Designing a nanobody against universal stress protein F

The target is universal stress protein F from Marinobacterium. Its site is a mostly helical surface of nonpolar and polar side chains, bordered by an acidic loop. The binder is a nanobody, a single antibody domain with three variable loops, CDR1 to CDR3. All structures and binding outcomes here are computed rather than measured.

Target sequence: MYSNILIPMDPDHADLFDAQVKAAQRLLADGGTISTIYVNQNYVHHVLAATSSDRPTEIEQAILKQVKALFEAEVPKEQRGHVYSRRGVVHDEIIKKAKAIKADLIIMAACKKPLERYFLGSNTRKVMMDASCSVFVQR

Starting binder sequence: DVQLVESGGGLVQPGGSLRLSCAASESITNSSTMAWYRQGPGEQRELVAVILSRDFITYADSVKGRFTISRDNAKNMVYLLMSNLRPEDTAVYYCNRGDRDPWGQGTQVTVSS

Modelled complex:
Amino acid sequence: MYSNILIPMDPDHADLFDAQVKAAQRLLADGGTISTIYVNQNYVHHVLAATSSDRPTEIEQAILKQVKALFEAEVPKEQRGHVYSRRGVVHDEIIKKAKAIKADLIIMAACKKPLERYFLGSNTRKVMMDASCSVFVQR
Amino acid sequence: DVQLVESGGGLVQPGGSLRLSCAASESITNSSTMAWYRQGPGEQRELVAVILSRDFITYADSVKGRFTISRDNAKNMVYLLMSNLRPEDTAVYYCNRGDRDPWGQGTQVTVSS
């Protein structure tokens, strides 16, 4: 049983989030929490092109509002940890956040290709290799 | 880079309506972020409306209930339907992929009696 589960969310694949939450709930200890993280990888490209700011842009605020709405729709209030937003390389930010919040489980998703096969994306592979806690891949 | 061309602006009386169009040079998908911004005389460019993946939509408070953003991915078009226009809606309107270069020339909307 796990007490502090981190689920990375990609709002463009919100259908995967429901399955990740259900997996977390089966593995969650009483009084445990589920948190989510959104990583804006576009920030890396933006920094190379322009002067960056630490304040969220209006677009980032809109995306975070969407992420929060999805999180609250799927995770019951008594199980809710936090909604995190980070800028950077997706797998690095997931690993860093999991360590910072002392998550004991990360639940990643495997994507199904149009040809009926599941594959592990590069972020899932790198999180599996480099995370300091258990990693569950929801198929 | 995506090229964006705004059109549909014009002169309109208070209370009137306009529909702005944005033609994109690349395919718009349901995962694309598209937004309308405006810049009034002497003002900073401000976000008016955004449509995110799965048609998640957010409006600036000043236009909520009066403006509607939409897109037609098959036609590579984004729209802004503006109703009950007020003089303070006078601005150059731009569509954009979320505060990113390049910006189009925009389309002027003028609300005056």

Numbering runs sequentially along each chain and follows no antibody scheme. The target's site comprises N42, E58, I59, A62, I63, K65, Q66 and A69 in helices, and P11, D12, A14 and D15 in the loop.

At the start, the binder leans mainly on CDR2. Its V50 rests on target I59, L52 on target I63 and Q66, F56 on target K65 and Q66, and T58 on target A62, while S53 hydrogen-bonds to target Q66. In the binder's framework, L47 covers target E58 and I59, with a backbone hydrogen bond to E58, and K64 lies near the like-charged target K65. In CDR3, R100 meets target N42. Each step applies edits to the template, meaning the best binder so far.

1. If the binder takes on L52I and S53A, its engagement with the target will likely be impaired. In the template, these CDR2 residues both contact target Q66. Isoleucine branches closer to the backbone than leucine, and alanine lacks serine's hydroxyl, so either shape or hydrogen bonding may suffer. The variant cannot be placed reliably on the target, leaving its contacts unknown.

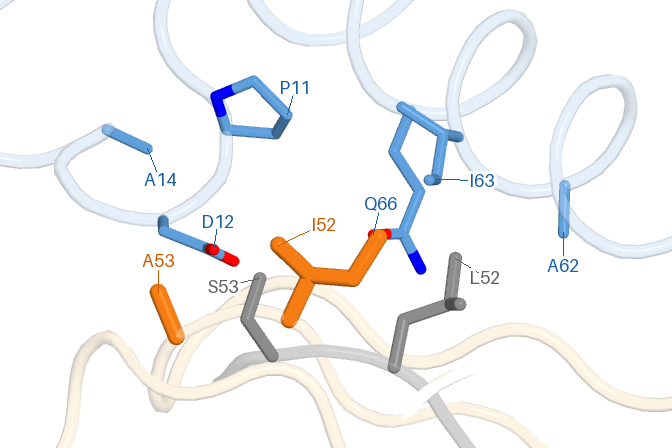
L52I and S53A near target P11, D12, A62, I63 and Q66, with old side chains gray, new ones orange and target residues blue. Throughout, dashed lines are the polar contacts of just the one model drawn; the discussion ignores those that don't recur across predictions.

2. The model suggests that R54K and G98S leave affinity lower than before. Binder R54 in CDR2 only grazes target A14 and D15, as G98 in CDR3 does target I59. Such light contacts, with no dependable structure for the new complex, do not explain the loss. The starting design remains the template.

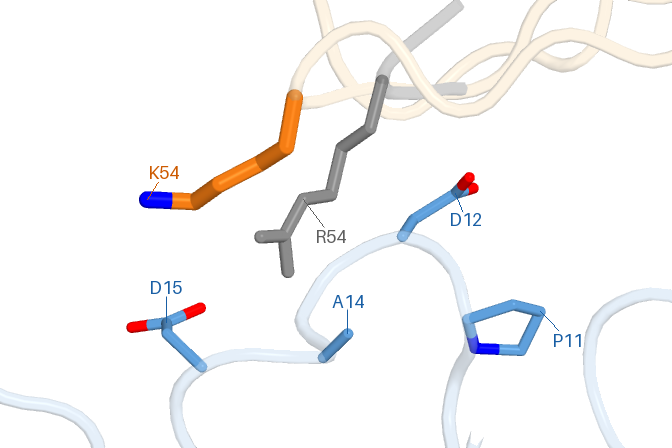
R54K beside target P11, D12, A14 and D15.

3. Carrying T58N and R100S, the binder is predicted to outperform the template. Binder N58 keeps threonine's contact with target A62 and adds a hydrogen bond to target K65, while S100 gives up arginine's contact with target N42. An amide oxygen suits lysine's ammonium group, a plausible source of the gain, although the edits are not tested separately. Both enter the template.

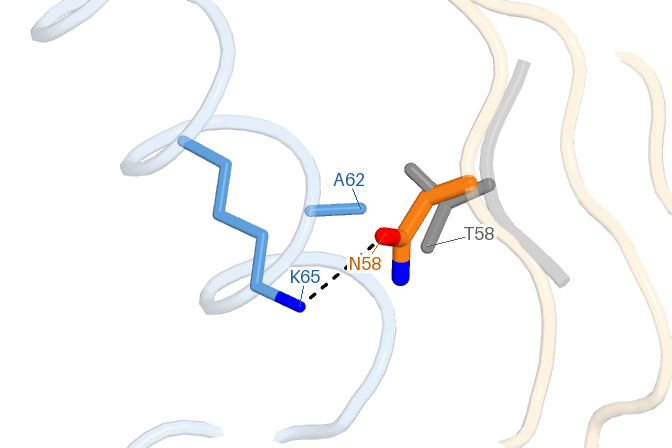
T58N beside target A62 and K65.

4. S32N and D101E likely make a far poorer binder than the template. Neither S32 in CDR1 nor D101 in CDR3 touches the target consistently, and the variant has no trustworthy placement. The contacts offer no explanation, and the edits are dropped.

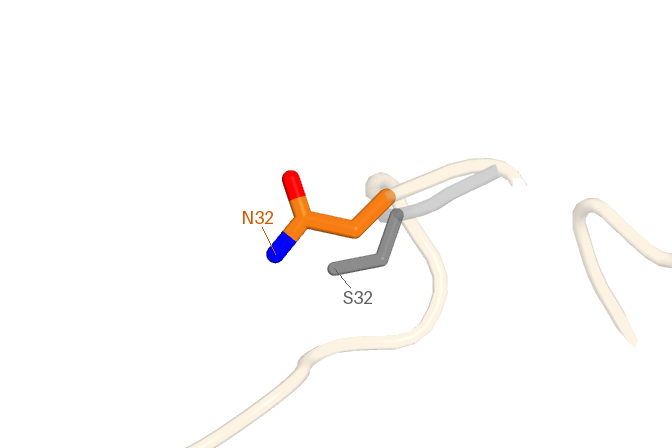
S32N, with the variant overlaid on the template's pose and no target residue near enough to draw.

5. With S53T and N58L, the binder's engagement will likely be greatly impaired. In the current template, binder S53 nestles against target D12 and hydrogen-bonds to it, to Q66 and to the backbone of P11. Threonine's extra methyl may crowd this polar niche, and leucine cannot reproduce the bond from binder N58 to target K65. No reliable complex emerges to separate these possibilities, and the template stands.

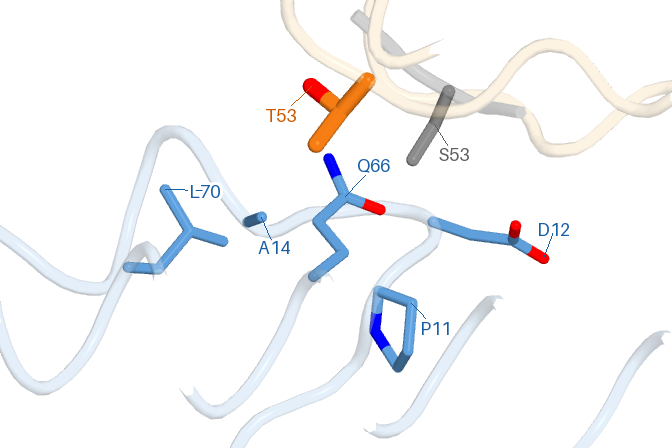
S53T among target P11, D12, A14, Q66 and L70.

6. The model suggests that S53N and N58Q leave affinity much lower than before. Both side chains stay polar but grow longer, and the variant's position is uncertain. Hydrogen bonds depend on distance and angle, so extra length may spoil those to target D12, Q66 or K65. Neither edit is kept.

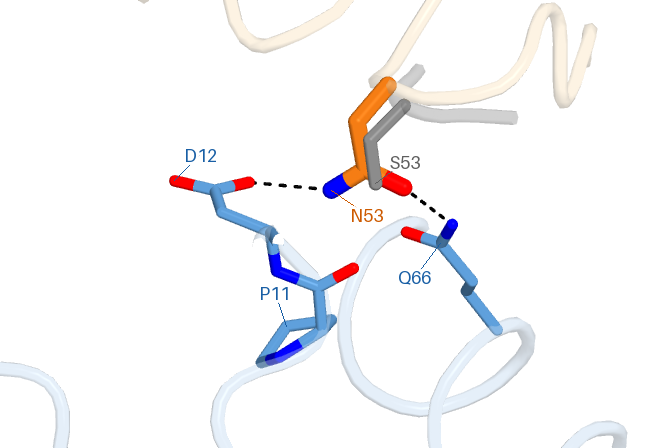
S53N beside target P11, D12 and Q66.

7. The binder carrying S32N, I57R and N58D is predicted to outperform the template by a wide margin. Binder D58 lies against target A62 and K65, and its carboxylate forms a salt bridge with K65 where asparagine offers a hydrogen bond. Binder T33 also gains contact with target I59. Binder positions 32 and 57 make no lasting contact before or after, so charge pairing is the most visible explanation, though it is not isolated. All three edits are carried forward, including S32N, which is evidently tolerable in this company despite step 4.

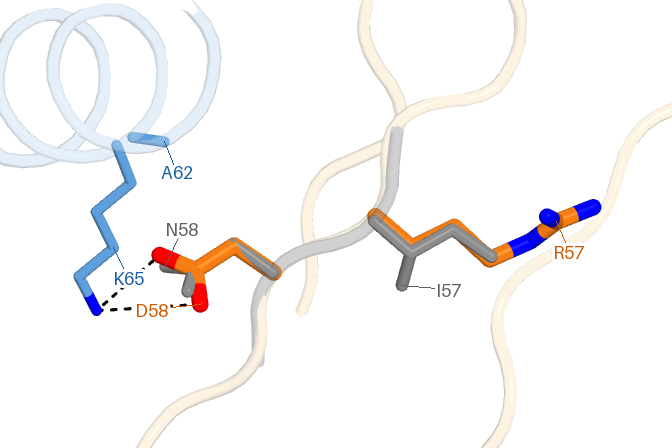
N58D and I57R with target A62 and K65.

8. T33Y and L52F likely give a much poorer binder than the template. Binder T33 in CDR1 sits against target I59, and L52 now fits against target A62, I63 and Q66. Aromatic rings may be too bulky where smaller side chains already reach the helix, but the variant yields no credible arrangement to confirm this. The template is unchanged.

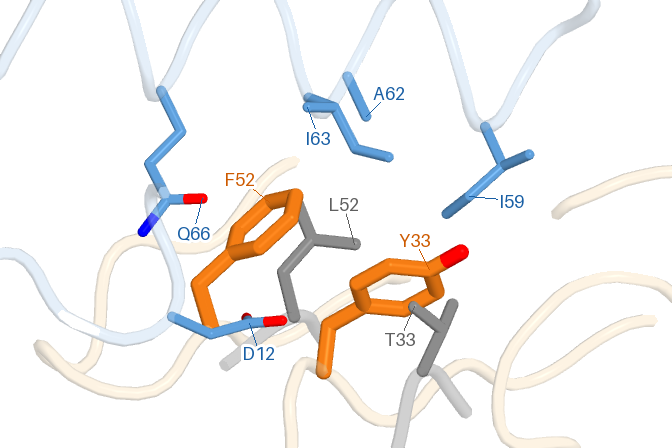
L52F and T33Y near target D12, I59, A62, I63 and Q66.

9. If the binder takes on L52F and F56K, its engagement will likely be severely impaired. Besides enlarging binder L52, this step replaces the ring lying on target K65 and Q66 with a positive side chain. Crowding, lost packing or repulsion from K65 could each contribute; the new contacts are unresolved. Both edits are discarded.

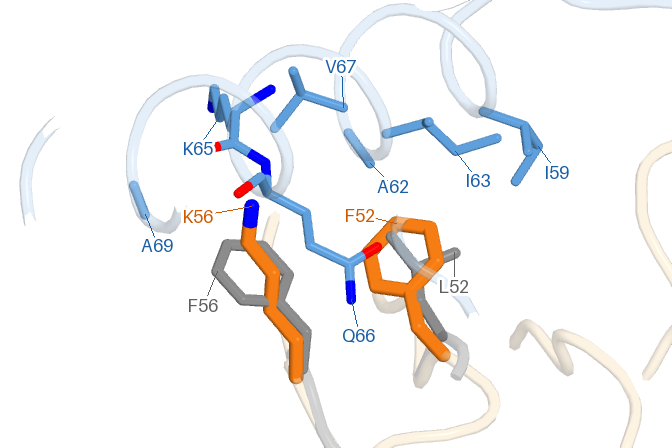
L52F and F56K overlaid on the template's pose, near target I59, A62, I63, K65, Q66 and A69.

10. The model suggests that L52Q and F56H leave affinity far lower than before. Binder L52 and F56 cover target A62, I63 and the side chains of K65 and Q66, which together offer considerable hydrocarbon surface. More polar replacements probably suit it less well. The variant finds no convincing placement, and the template stays.

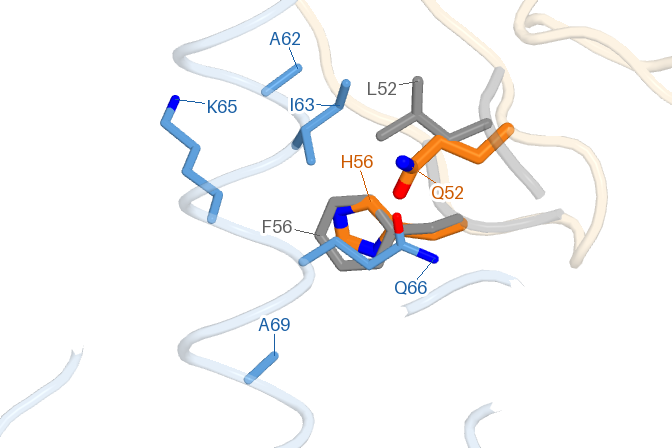
L52Q and F56H overlaid on the template's pose, near target A62, I63, K65, Q66 and A69.

11. Carrying A35I, L52N and R54M, the binder is predicted to fall far short of the template. Binder A35 in CDR1 only brushes target I59, and R54 now rests on target A14. Asparagine may forfeit leucine's nonpolar fit to the helix, while methionine removes a positive charge near the acidic loop. Without a dependable complex, the cause stays open, and none of the edits is retained.

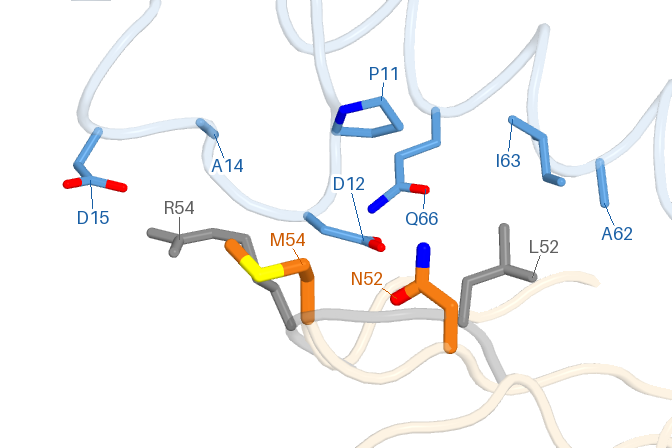
L52N and R54M overlaid on the template's pose, near target D12, A14, D15, A62, I63 and Q66.

12. L52I, S53A and F56G likely produce a far poorer binder than the template. This step repeats the edits of step 1 and also strips away the ring that covers target K65 and Q66. Much of the CDR2 contact surface is presumably disturbed, though the variant cannot be positioned with confidence. The template is kept.

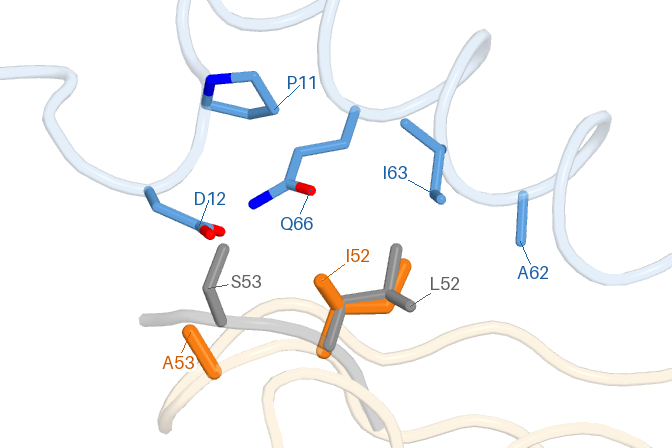
L52I and S53A overlaid on the template's pose, near target P11, D12, A62, I63 and Q66.

13. If the binder takes on S31I and S100R, its engagement will likely be enhanced. Position 31 in CDR1 has no persistent target contact as either residue, and the restored R100 only skims target N42, where serine makes no stable contact. This hardly explains the gain. Since step 3 improves while removing the same arginine, it cannot be called essential. Both edits join the template.

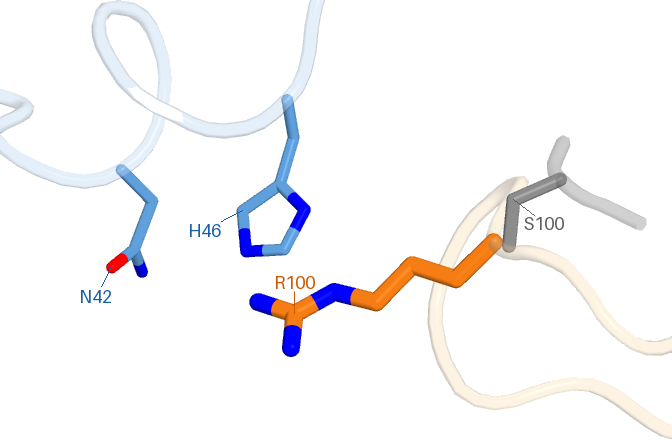
S100R near target N42 and H46.

14. The model suggests that A35R and G98A leave affinity much lower than before. Binder A35 and G98 are small residues at the fringe of target I59. Larger ones may not fit, and arginine would bring charge toward a nonpolar side chain. The variant's binding geometry is uncertain, and the edits are set aside.

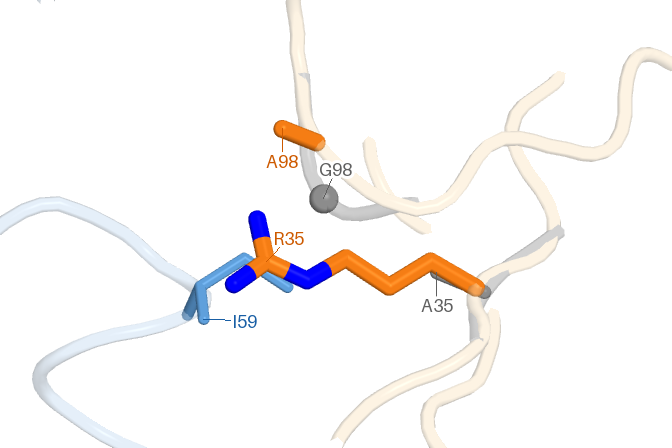
A35R and G98A overlaid on the template's pose, beside target I59.

15. The binder carrying F56L, D99R and R100K is predicted to underperform the template greatly. Leucine lacks the flat face that binder F56 presents to target K65 and Q66. In CDR3, D99 has no regular target contact and R100 little, although reversing the charge at 99 could alter the loop. No reliable placement distinguishes these effects, and the template stands.

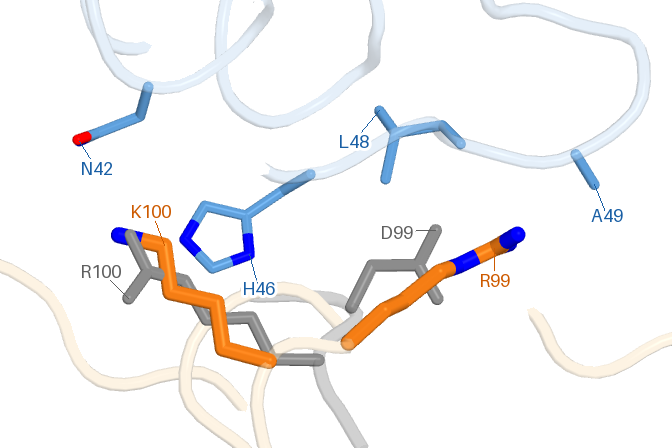
D99R and R100K overlaid on the template's pose, near target N42, H46, L48 and A49.

The best design is the template from step 13, which differs from the start by S31I, S32N, I57R and T58D. It is predicted to bind far better than the starting design, with moderate confidence in the modelled interface. In this complex, binder N32 also touches and hydrogen-bonds to target D12.

Final binder sequence: DVQLVESGGGLVQPGGSLRLSCAASESITNINTMAWYRQGPGEQRELVAVILSRDFRDYADSVKGRFTISRDNAKNMVYLLMSNLRPEDTAVYYCNRGDRDPWGQGTQVTVSS

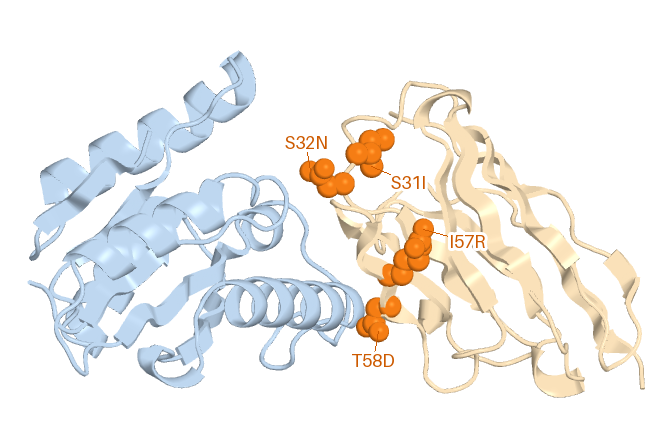
The whole final complex, with the target pale blue, the binder pale orange and side chains that differ from the start as orange spheres.

Against this target, the predictions favor an interface carried by CDR2. Binder L52 supplies a nonpolar fit to target A62, I63 and Q66, and F56 an aromatic face for target K65 and Q66, while binder T33, L47 and V50 gather around target I59. A small hydroxyl side chain at binder position 53 links target P11 and D12 to Q66. At binder position 58, a short acidic side chain appears best suited to target K65.

The predictions disfavor variants that reshape binder L52 or S53, replace F56, or enlarge A35 and G98. Because every step combines edits, these preferences are inferred from recurring patterns. Together they favor preserving the close fit along the helix and adding complementary charge at its edge.